# Substitutions in a minibinder against a YCII-related domain-containing protein

The target was a YCII-related domain-containing protein from Thiotrichales.

Target sequence, possibly one domain of the protein: MQIHIIDIHYLATQEEIAKVRPLHRDFLDIGYNKGIFIASGPKTSNTGGIIIARGDIQEIKEFIKDDPFHTNKVAEYHFTSFDAVKHIPELANS

Starting minibinder sequence: PPPMSEEQLLERNLRRARRFLRDPRRDRRGGDAARFRRAARAVRRYLIFLRRNLRRVRRPQAP

Predicted starting complex, target first:
Amino acid sequence: MQIHIIDIHYLATQEEIAKVRPLHRDFLDIGYNKGIFIASGPKTSNTGGIIIARGDIQEIKEFIKDDPFHTNKVAEYHFTSFDAVKHIPELANS
Amino acid sequence: PPPMSEEQLLERNLRRARRFLRDPRRDRRGGDAARFRRAARAVRRYLIFLRRNLRRVRRPQAP
Repeated sequence: MQIHIIDIHYLATQEEIAKVRPLHRDFLDIGYNKGIFIASGPKTSNTGGIIIARGDIQEIKEFIKDDPFHTNKVAEYHFTSFDAVKHIPELANS
Repeated sequence: PPPMSEEQLLERNLRRARRFLRDPRRDRRGGDAARFRRAARAVRRYLIFLRRNLRRVRRPQAP
């Protein structure tokens, strides 16, 4: 099963990020509703966030282009994918 | 509670994005006016995405 780590690095001030963050979180809800997002949240360093996703990486990259953080150019995104050879059963049952 | 349908989610998101555009603080001074205008333009792009998807989910199925 392919799992994708989407590493978000902030490129803007905390003030600008905070204004857009509610819309970003609303956008993430669309990803959860589609069944492609598993988990997300801010990094403990407060320098960005992480999204854990599953499914086709090219479809996920296209979807991410509509994230308010992406369209506002206030964050950059780095993708790392891995084959989850071990995983909890719940990840396979969606 | 039952999960929101895709349509309900898009409608909620559209309402919240429109509220962002009506925020009077987006014109505030302090060297950030250009950033707020860029944010407003970017939210308009997000609105286009939301409206496009809302039309898709509301469209009667064609043969």

Every structure and every change in binding described here was predicted by computation, and none was measured.

## 1. A17S

The substitution A17S, in the binder's first helix, was expected to hurt binding badly compared with the starting design. Binder A17 had only grazed target L23, yet with serine there the binder could not be placed on the target with confidence. So light a contact did not explain so large a loss. Serine is more polar than alanine and less inclined to form a helix, so it may have unsettled the binder's own fold. The starting design remained the incumbent, the best design so far.

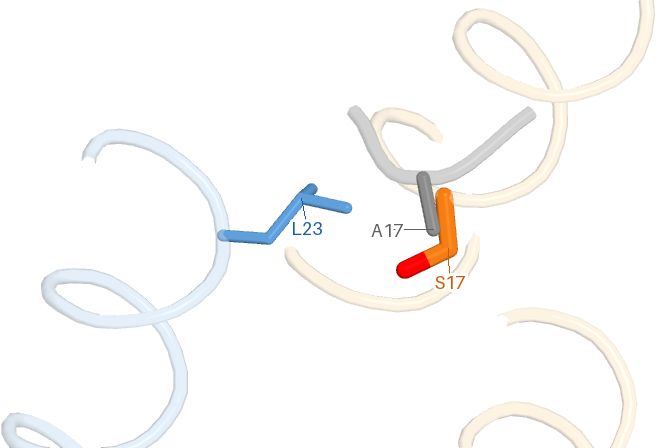
Binder substitution A17S beside target L23, with the old side chain in gray, the new one in orange and the target residue in blue. These views use one predicted model apiece and draw its polar contacts as dashes; the text goes by what most predictions agree on, which may be fewer bonds.

## 2. R12L and R25E

This mutant combined R12L in the first helix with R25E in a loop, and a large loss of binding was expected. Binder R12 had formed salt bridges with target D26 and D29, whereas binder R25 had no lasting contact. No reliable complex emerged. Leucine cannot pair with acidic side chains, which made R12L the likelier cause, although this mutant alone could not separate the two. Neither was kept.

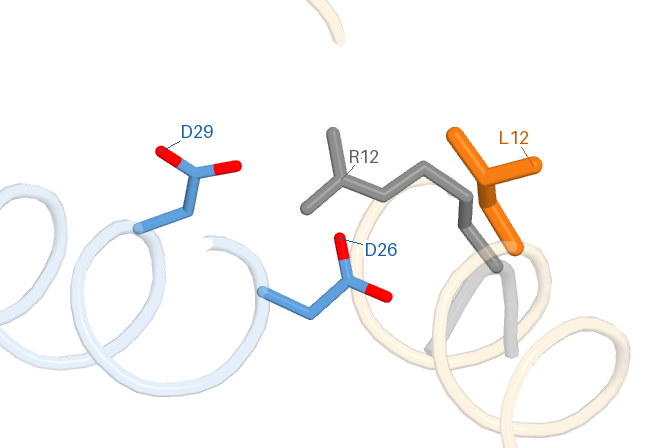
Binder substitution R12L with target D26 and D29.

## 3. A39Q and R45A

Together, A39Q and R45A in the second helix were expected to make little difference. Binder A39 had brushed target N72, and the longer glutamine also reached lightly toward target E16 and K19. Shortening binder R45 removed its faint contact with target T71. A gain and a loss might have cancelled, or neither might have mattered, and the incumbent stayed.

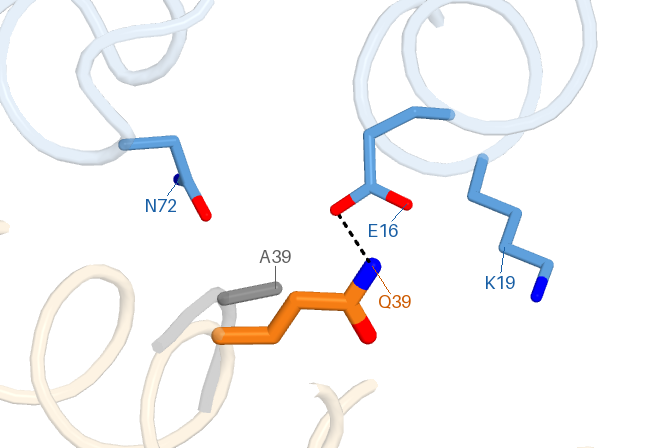
Binder substitution A39Q with target E16, K19 and N72.

## 4. N13L and F49K

Pairing N13L in the first helix with F49K in the second was expected to hurt severely. Binder N13 had rested against target D26 and hydrogen-bonded to its backbone, while binder F49 had nestled among target F27, I30, F63 and D66. A leucine side chain cannot make that hydrogen bond, and lysine brings a charge to a largely nonpolar patch. Either could have explained why the mutant had no convincing bound position. It was set aside.

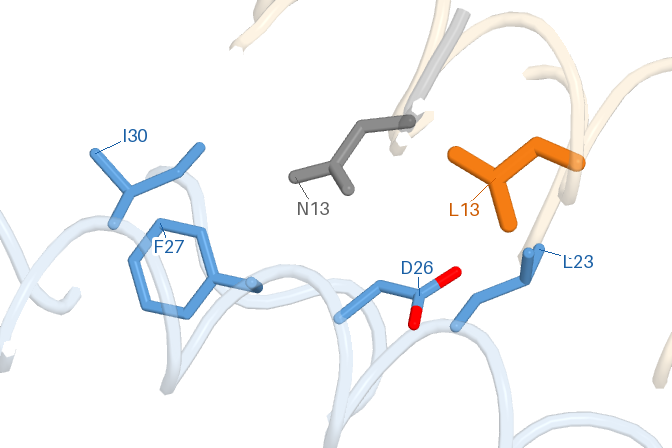
Binder substitution N13L, with the mutant laid onto the earlier design's pose, near target L23, D26, F27 and I30.

## 5. R38M and Y46F

The second-helix substitutions R38M and Y46F were expected to do great harm to binding. Binder R38 had only skimmed target N72, but binder Y46 had lain against target F27 and P68. The mutant's placement was uncertain. Phenylalanine keeps the ring and drops the hydroxyl, while methionine removes a positive charge. The old contacts did not reveal which loss mattered, and both original residues were retained.

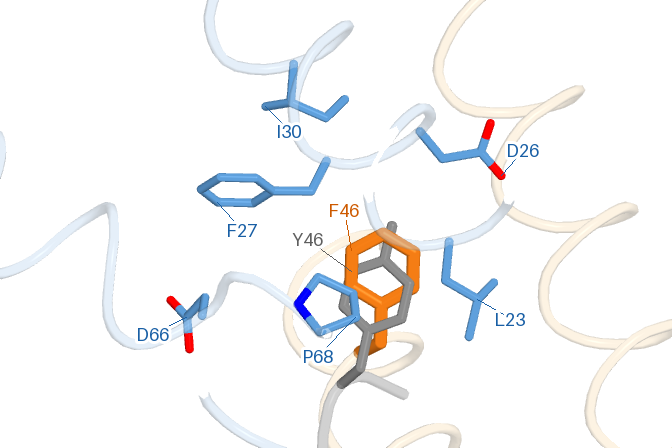
Binder substitution Y46F among target L23, D26, F27, I30, D66 and P68.

## 6. Q61N

Q61N, in the loop at the binder's C-terminal end, was expected neither to help nor to hurt. Neither the glutamine nor the asparagine held a consistent contact with the target, so shortening the side chain by a methylene probably left the interface alone. The substitution was not adopted.

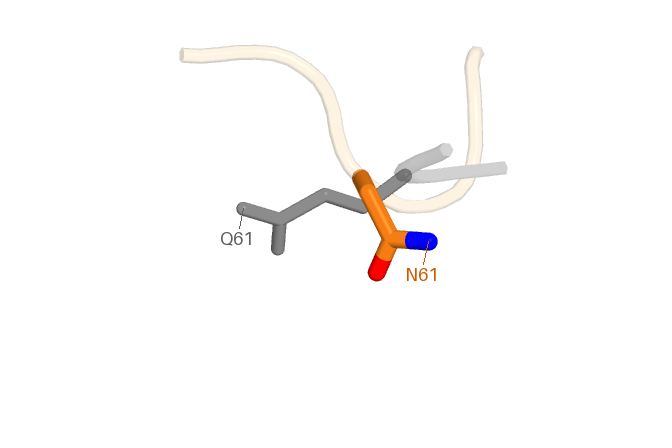
Binder substitution Q61N, with no target residue near enough to draw.

## 7. N13A and F49Y

With N13A and F49Y, binding was expected to suffer heavily, and no dependable arrangement of the two proteins was found. Alanine removed the amide with which binder N13 could bond to the backbone of target D26. Tyrosine preserved the ring of binder F49 but added a hydroxyl, which might have been costly to bury near target F27, I30 and F63. The two effects could not be told apart, and the incumbent stood.

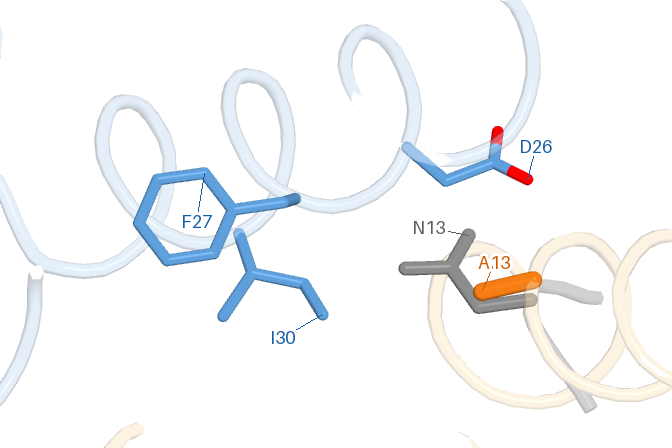
Binder substitution N13A with target D26, F27 and I30.

## 8. V43F and Y46I

V43F and Y46I, about a turn apart on the second helix, were expected to hurt greatly. Binder V43 had sat against target L23, and binder Y46 against target F27 and P68. The mutant put a bulky ring where a compact side chain had fitted and a shorter, branched side chain where a ring had been. Crowding, a gap or both may have followed, but the modelled complex was too uncertain to say. The pair was dropped.

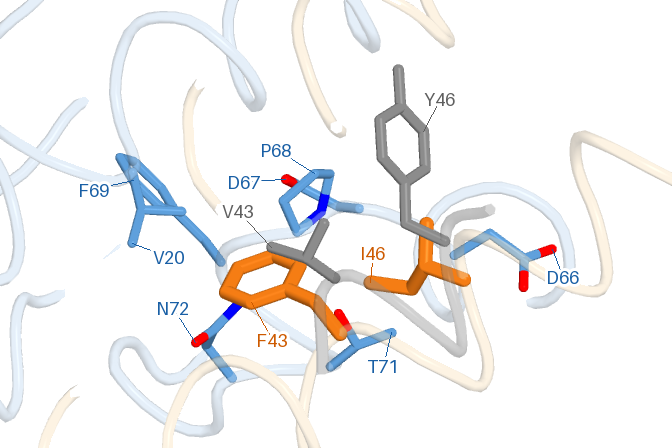
Binder substitutions Y46I and V43F, with the mutant laid onto the earlier design's pose, near target V20, D66, D67, P68, F69, T71 and N72.

## 9. R25E

On its own, R25E was expected to leave binding about the same, and it was not kept. This binder loop position had no persistent target contact with either charge. The result clarified mutant 2: since R25E was tolerated alone, the damage there probably came from R12L and the loss of its salt bridges to target D26 and D29.

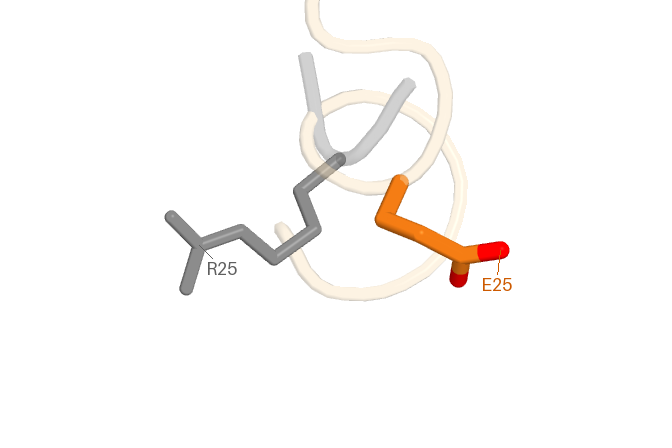
Binder substitution R25E, with the old binder laid onto the new pose and no target residue close enough to draw.

## 10. A39Q

A39Q alone was expected to help, and this mutant became the incumbent. Where binder A39 had just reached target N72, glutamine made light contact with target E16, K19, V20 and N72. A long, neutral, polar side chain plausibly suited this mixture of charged, polar and nonpolar neighbors, although no firm contact accounted for the gain. The comparison with mutant 3 suggested that R45A had offset the benefit there.

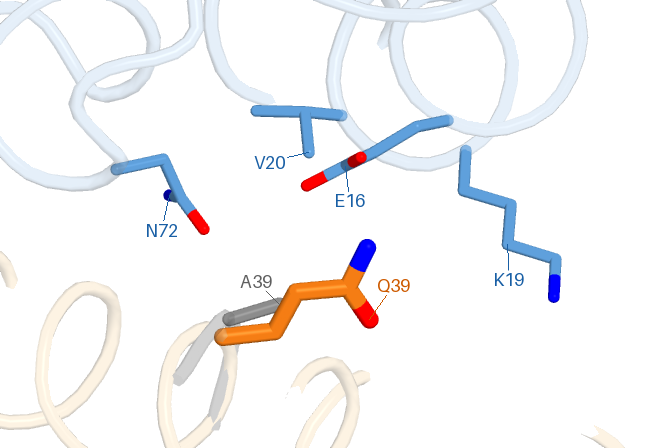
Binder substitution A39Q with target E16, K19, V20 and N72.

## 11. L9I and V43T

Adding L9I in the first helix and V43T in the second was expected to help as well. In the incumbent, binder L9 had leaned on target D29 and N33, and isoleucine also engaged target I30, a contact leucine had made in the starting design. Threonine, similar in shape to valine but more polar, loosened the contact between binder position 43 and target L23. Backbone hydrogen bonds from binder M4 to target N33 and from binder A42 to target T71 disappeared.

Better nonpolar packing at target I30 may have outweighed these losses, but neither substitution was tested alone. Both were carried forward with A39Q.

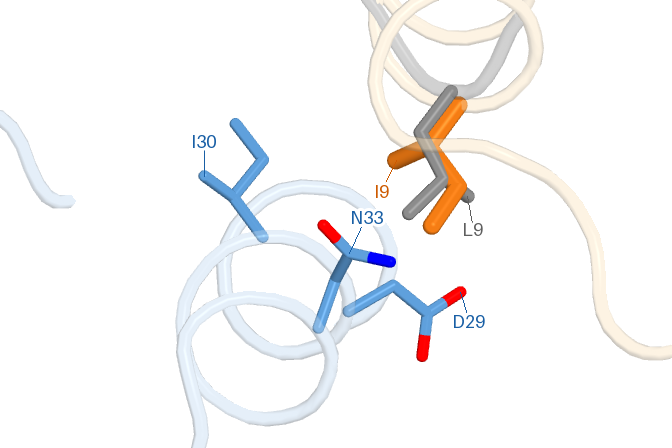
Binder substitution L9I with target D29, I30 and N33.

## 12. R25E

Made on the new incumbent, R25E was again expected to have no appreciable effect. Neither arginine nor glutamate settled against the target, which supported the view that the charge at this loop position mattered little to the interface. The binder kept R25.

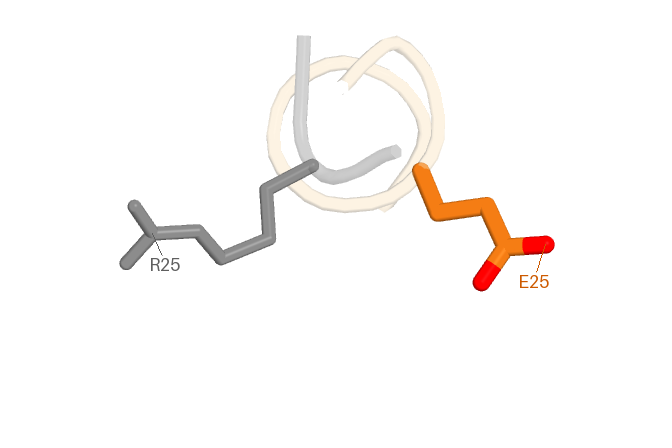
Binder substitution R25E, with no target residue within drawing range.

## 13. R12K and Y46R

The combination of R12K and Y46R was expected to hurt sharply, and it yielded no trustworthy bound structure. Lysine kept the charge that binder R12 had offered target D26 and D29, but with shorter reach and fewer hydrogen-bond donors. Arginine replaced the ring of binder Y46 with a flexible, charged group beside the nonpolar target residues F27 and P68. Either substitution could have been responsible, and both were discarded.

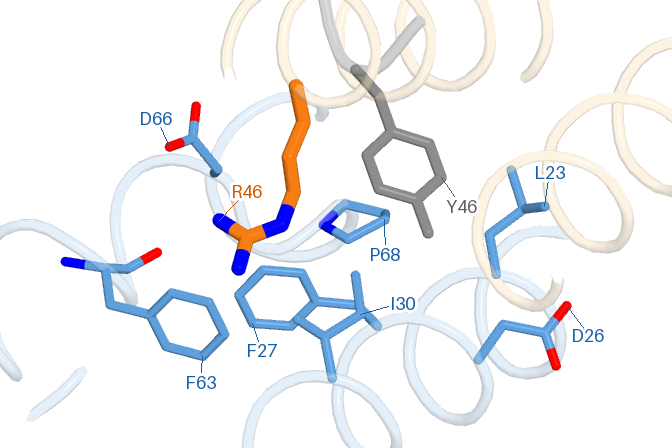
Binder substitution Y46R, with the mutant laid onto the earlier design's pose, near target L23, D26, F27, I30, F63, D66 and P68.

## 14. R35E

Reversing a charge in the second helix with R35E was expected to be roughly neutral. Binder R35 had lain against target E16 and formed a salt bridge with it. Glutamate still touched that residue, now with like charges close together, but gained a salt bridge to target K19. Because the target offered both charges a turn apart, the new attraction may have balanced what was lost. The incumbent was unchanged.

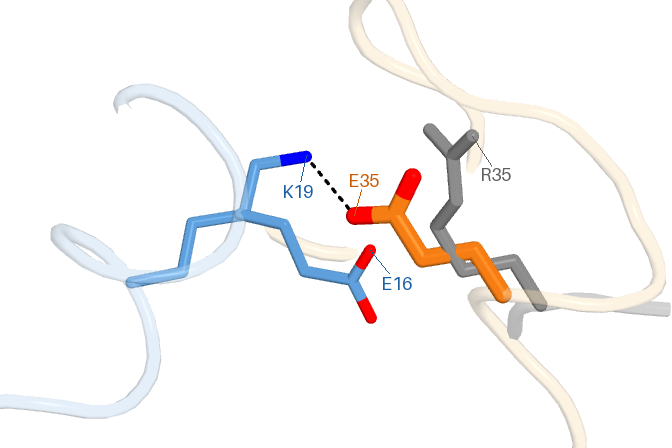
Binder substitution R35E with target E16 and K19.

## 15. L10E

L10E, in the first helix, was expected to hurt a great deal and was rejected. Binder L10 had made a hydrophobic contact with target I30, and the mutant could not be docked with any assurance. Here the loss belonged to a single substitution. A likely reason was that glutamate would have had to shed water to lie against isoleucine, which offers a charge nothing in return.

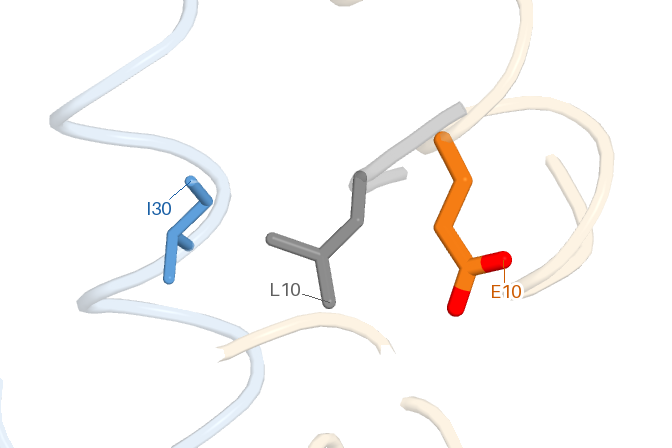
Binder substitution L10E with target I30.

## 16. A42Q and F49R

Introducing A42Q and F49R into the second helix was expected to harm binding severely. Binder A42 had fitted against target T71 and N72, where glutamine may have lacked room. Arginine at binder position 49, like the earlier lysine, put a charge where phenylalanine had met target F27, I30 and F63. Target D66 was a possible partner for that charge, but no well-defined complex resulted. The blame could not be divided, and neither substitution went forward.

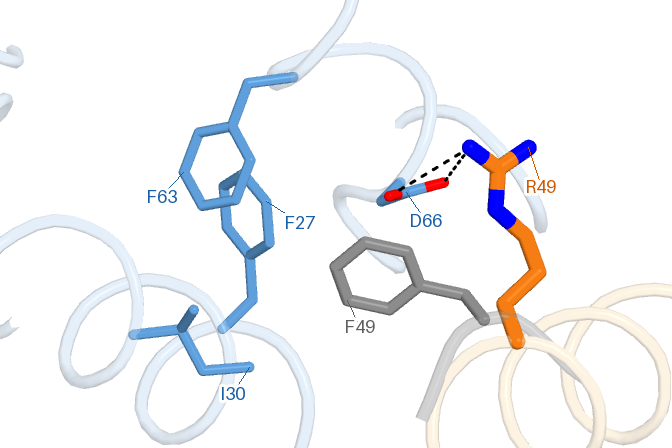
Binder substitution F49R with target F27, I30, F63 and D66.

## 17. E6Y and R12K

E6Y and R12K, both in the first helix, were expected to hurt badly, so the incumbent stayed. Binder Y6 rested on target N33, which glutamate had only brushed, and binder K12 kept the salt bridges to target D26 and D29. Binder R16 gained packing against target L23 and D26, binder Y46 gained a hydrogen bond to the backbone of target F27, and binder R56 no longer sat near the like-charged target K34.

These seemingly favorable contacts did not explain the outcome. R12K was shared with mutant 13, which cast suspicion on lysine without isolating it.

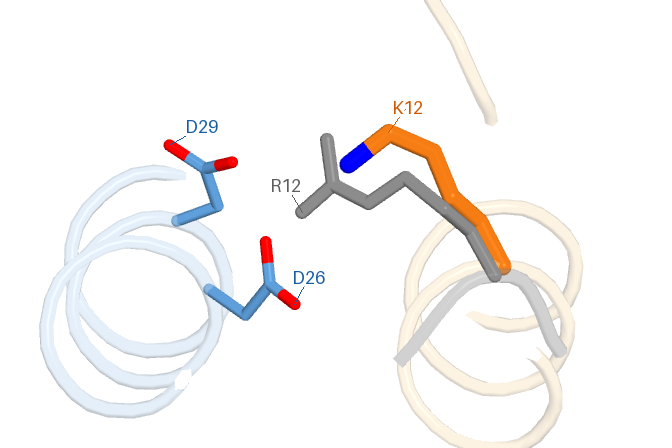
Binder substitution R12K with target D26 and D29.

## 18. A42G

A42G, in the second helix, was expected to help, and it was adopted. Binder A42 had pressed against target T71 and N72. Glycine gave up that packing but restored the backbone hydrogen bond to target T71 that had disappeared in mutant 11. Glycine usually costs a helix some stability, but removing the methyl group may have let the backbone approach the target more closely. Such a tight fit would also be consistent with the result for the mutant containing A42Q.

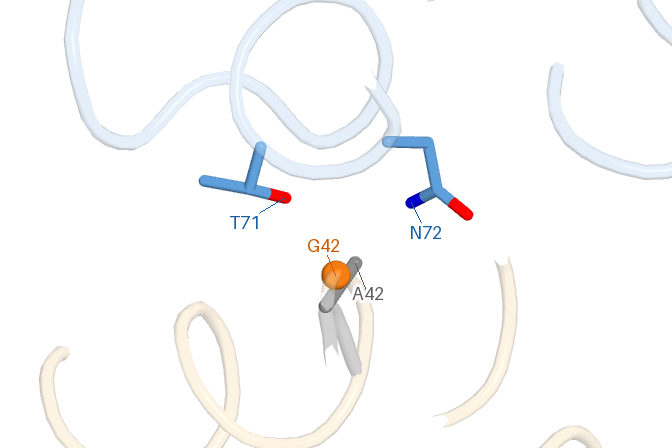
Binder substitution A42G with target T71 and N72.

## The resulting design

The best design overall was mutant 18, which carried L9I, A39Q, A42G and V43T. It was predicted to bind far better than the starting design, and its interface was modelled with confidence.

Final sequence: PPPMSEEQILERNLRRARRFLRDPRRDRRGGDAARFRRQARGTRRYLIFLRRNLRRVRRPQAP

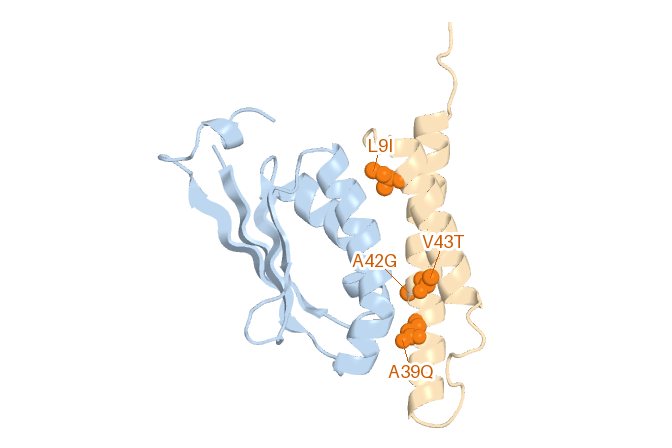
The whole final complex, with the target in pale blue, the binder in pale orange and the side chains that differ from the start as orange spheres.

## What this target wants from a binder

The predictions favored positive, hydrogen-bonding side chains opposite the target's acidic D26 and D29. In the final model, binder R12 bridged both, binder R16 paired with target D26, and binder N13 bonded to that residue's backbone. Arginine was the safest choice at binder position 12, where leucine was strongly implicated in a loss and lysine remained suspect.

They also favored nonpolar cover for the neighboring hydrophobic surface: binder I9 and L10 on target I30, binder F20 on target K19 and L23, binder Y46 on target F27 and P68, and binder F49 among target F27, I30 and F63. Every mutant that altered binder N13, Y46 or F49 was expected to bind far worse, although each carried a second substitution.

Near target T71 and N72, the predictions preferred glycine at binder position 42 and glutamine at 39. Binder R45 rested on target T71, while binder R38 touched target N72 and formed a salt bridge with target E16. The substitutions tried alone at binder positions 25, 35 and 61 were tolerated but brought no gain.

The clearest things to avoid, on these predictions, were glutamate at binder position 10 and serine at 17. Less certainly, they argued against charges in place of the binder's aromatic rings at 46 and 49, and against added bulk at 42 and 43.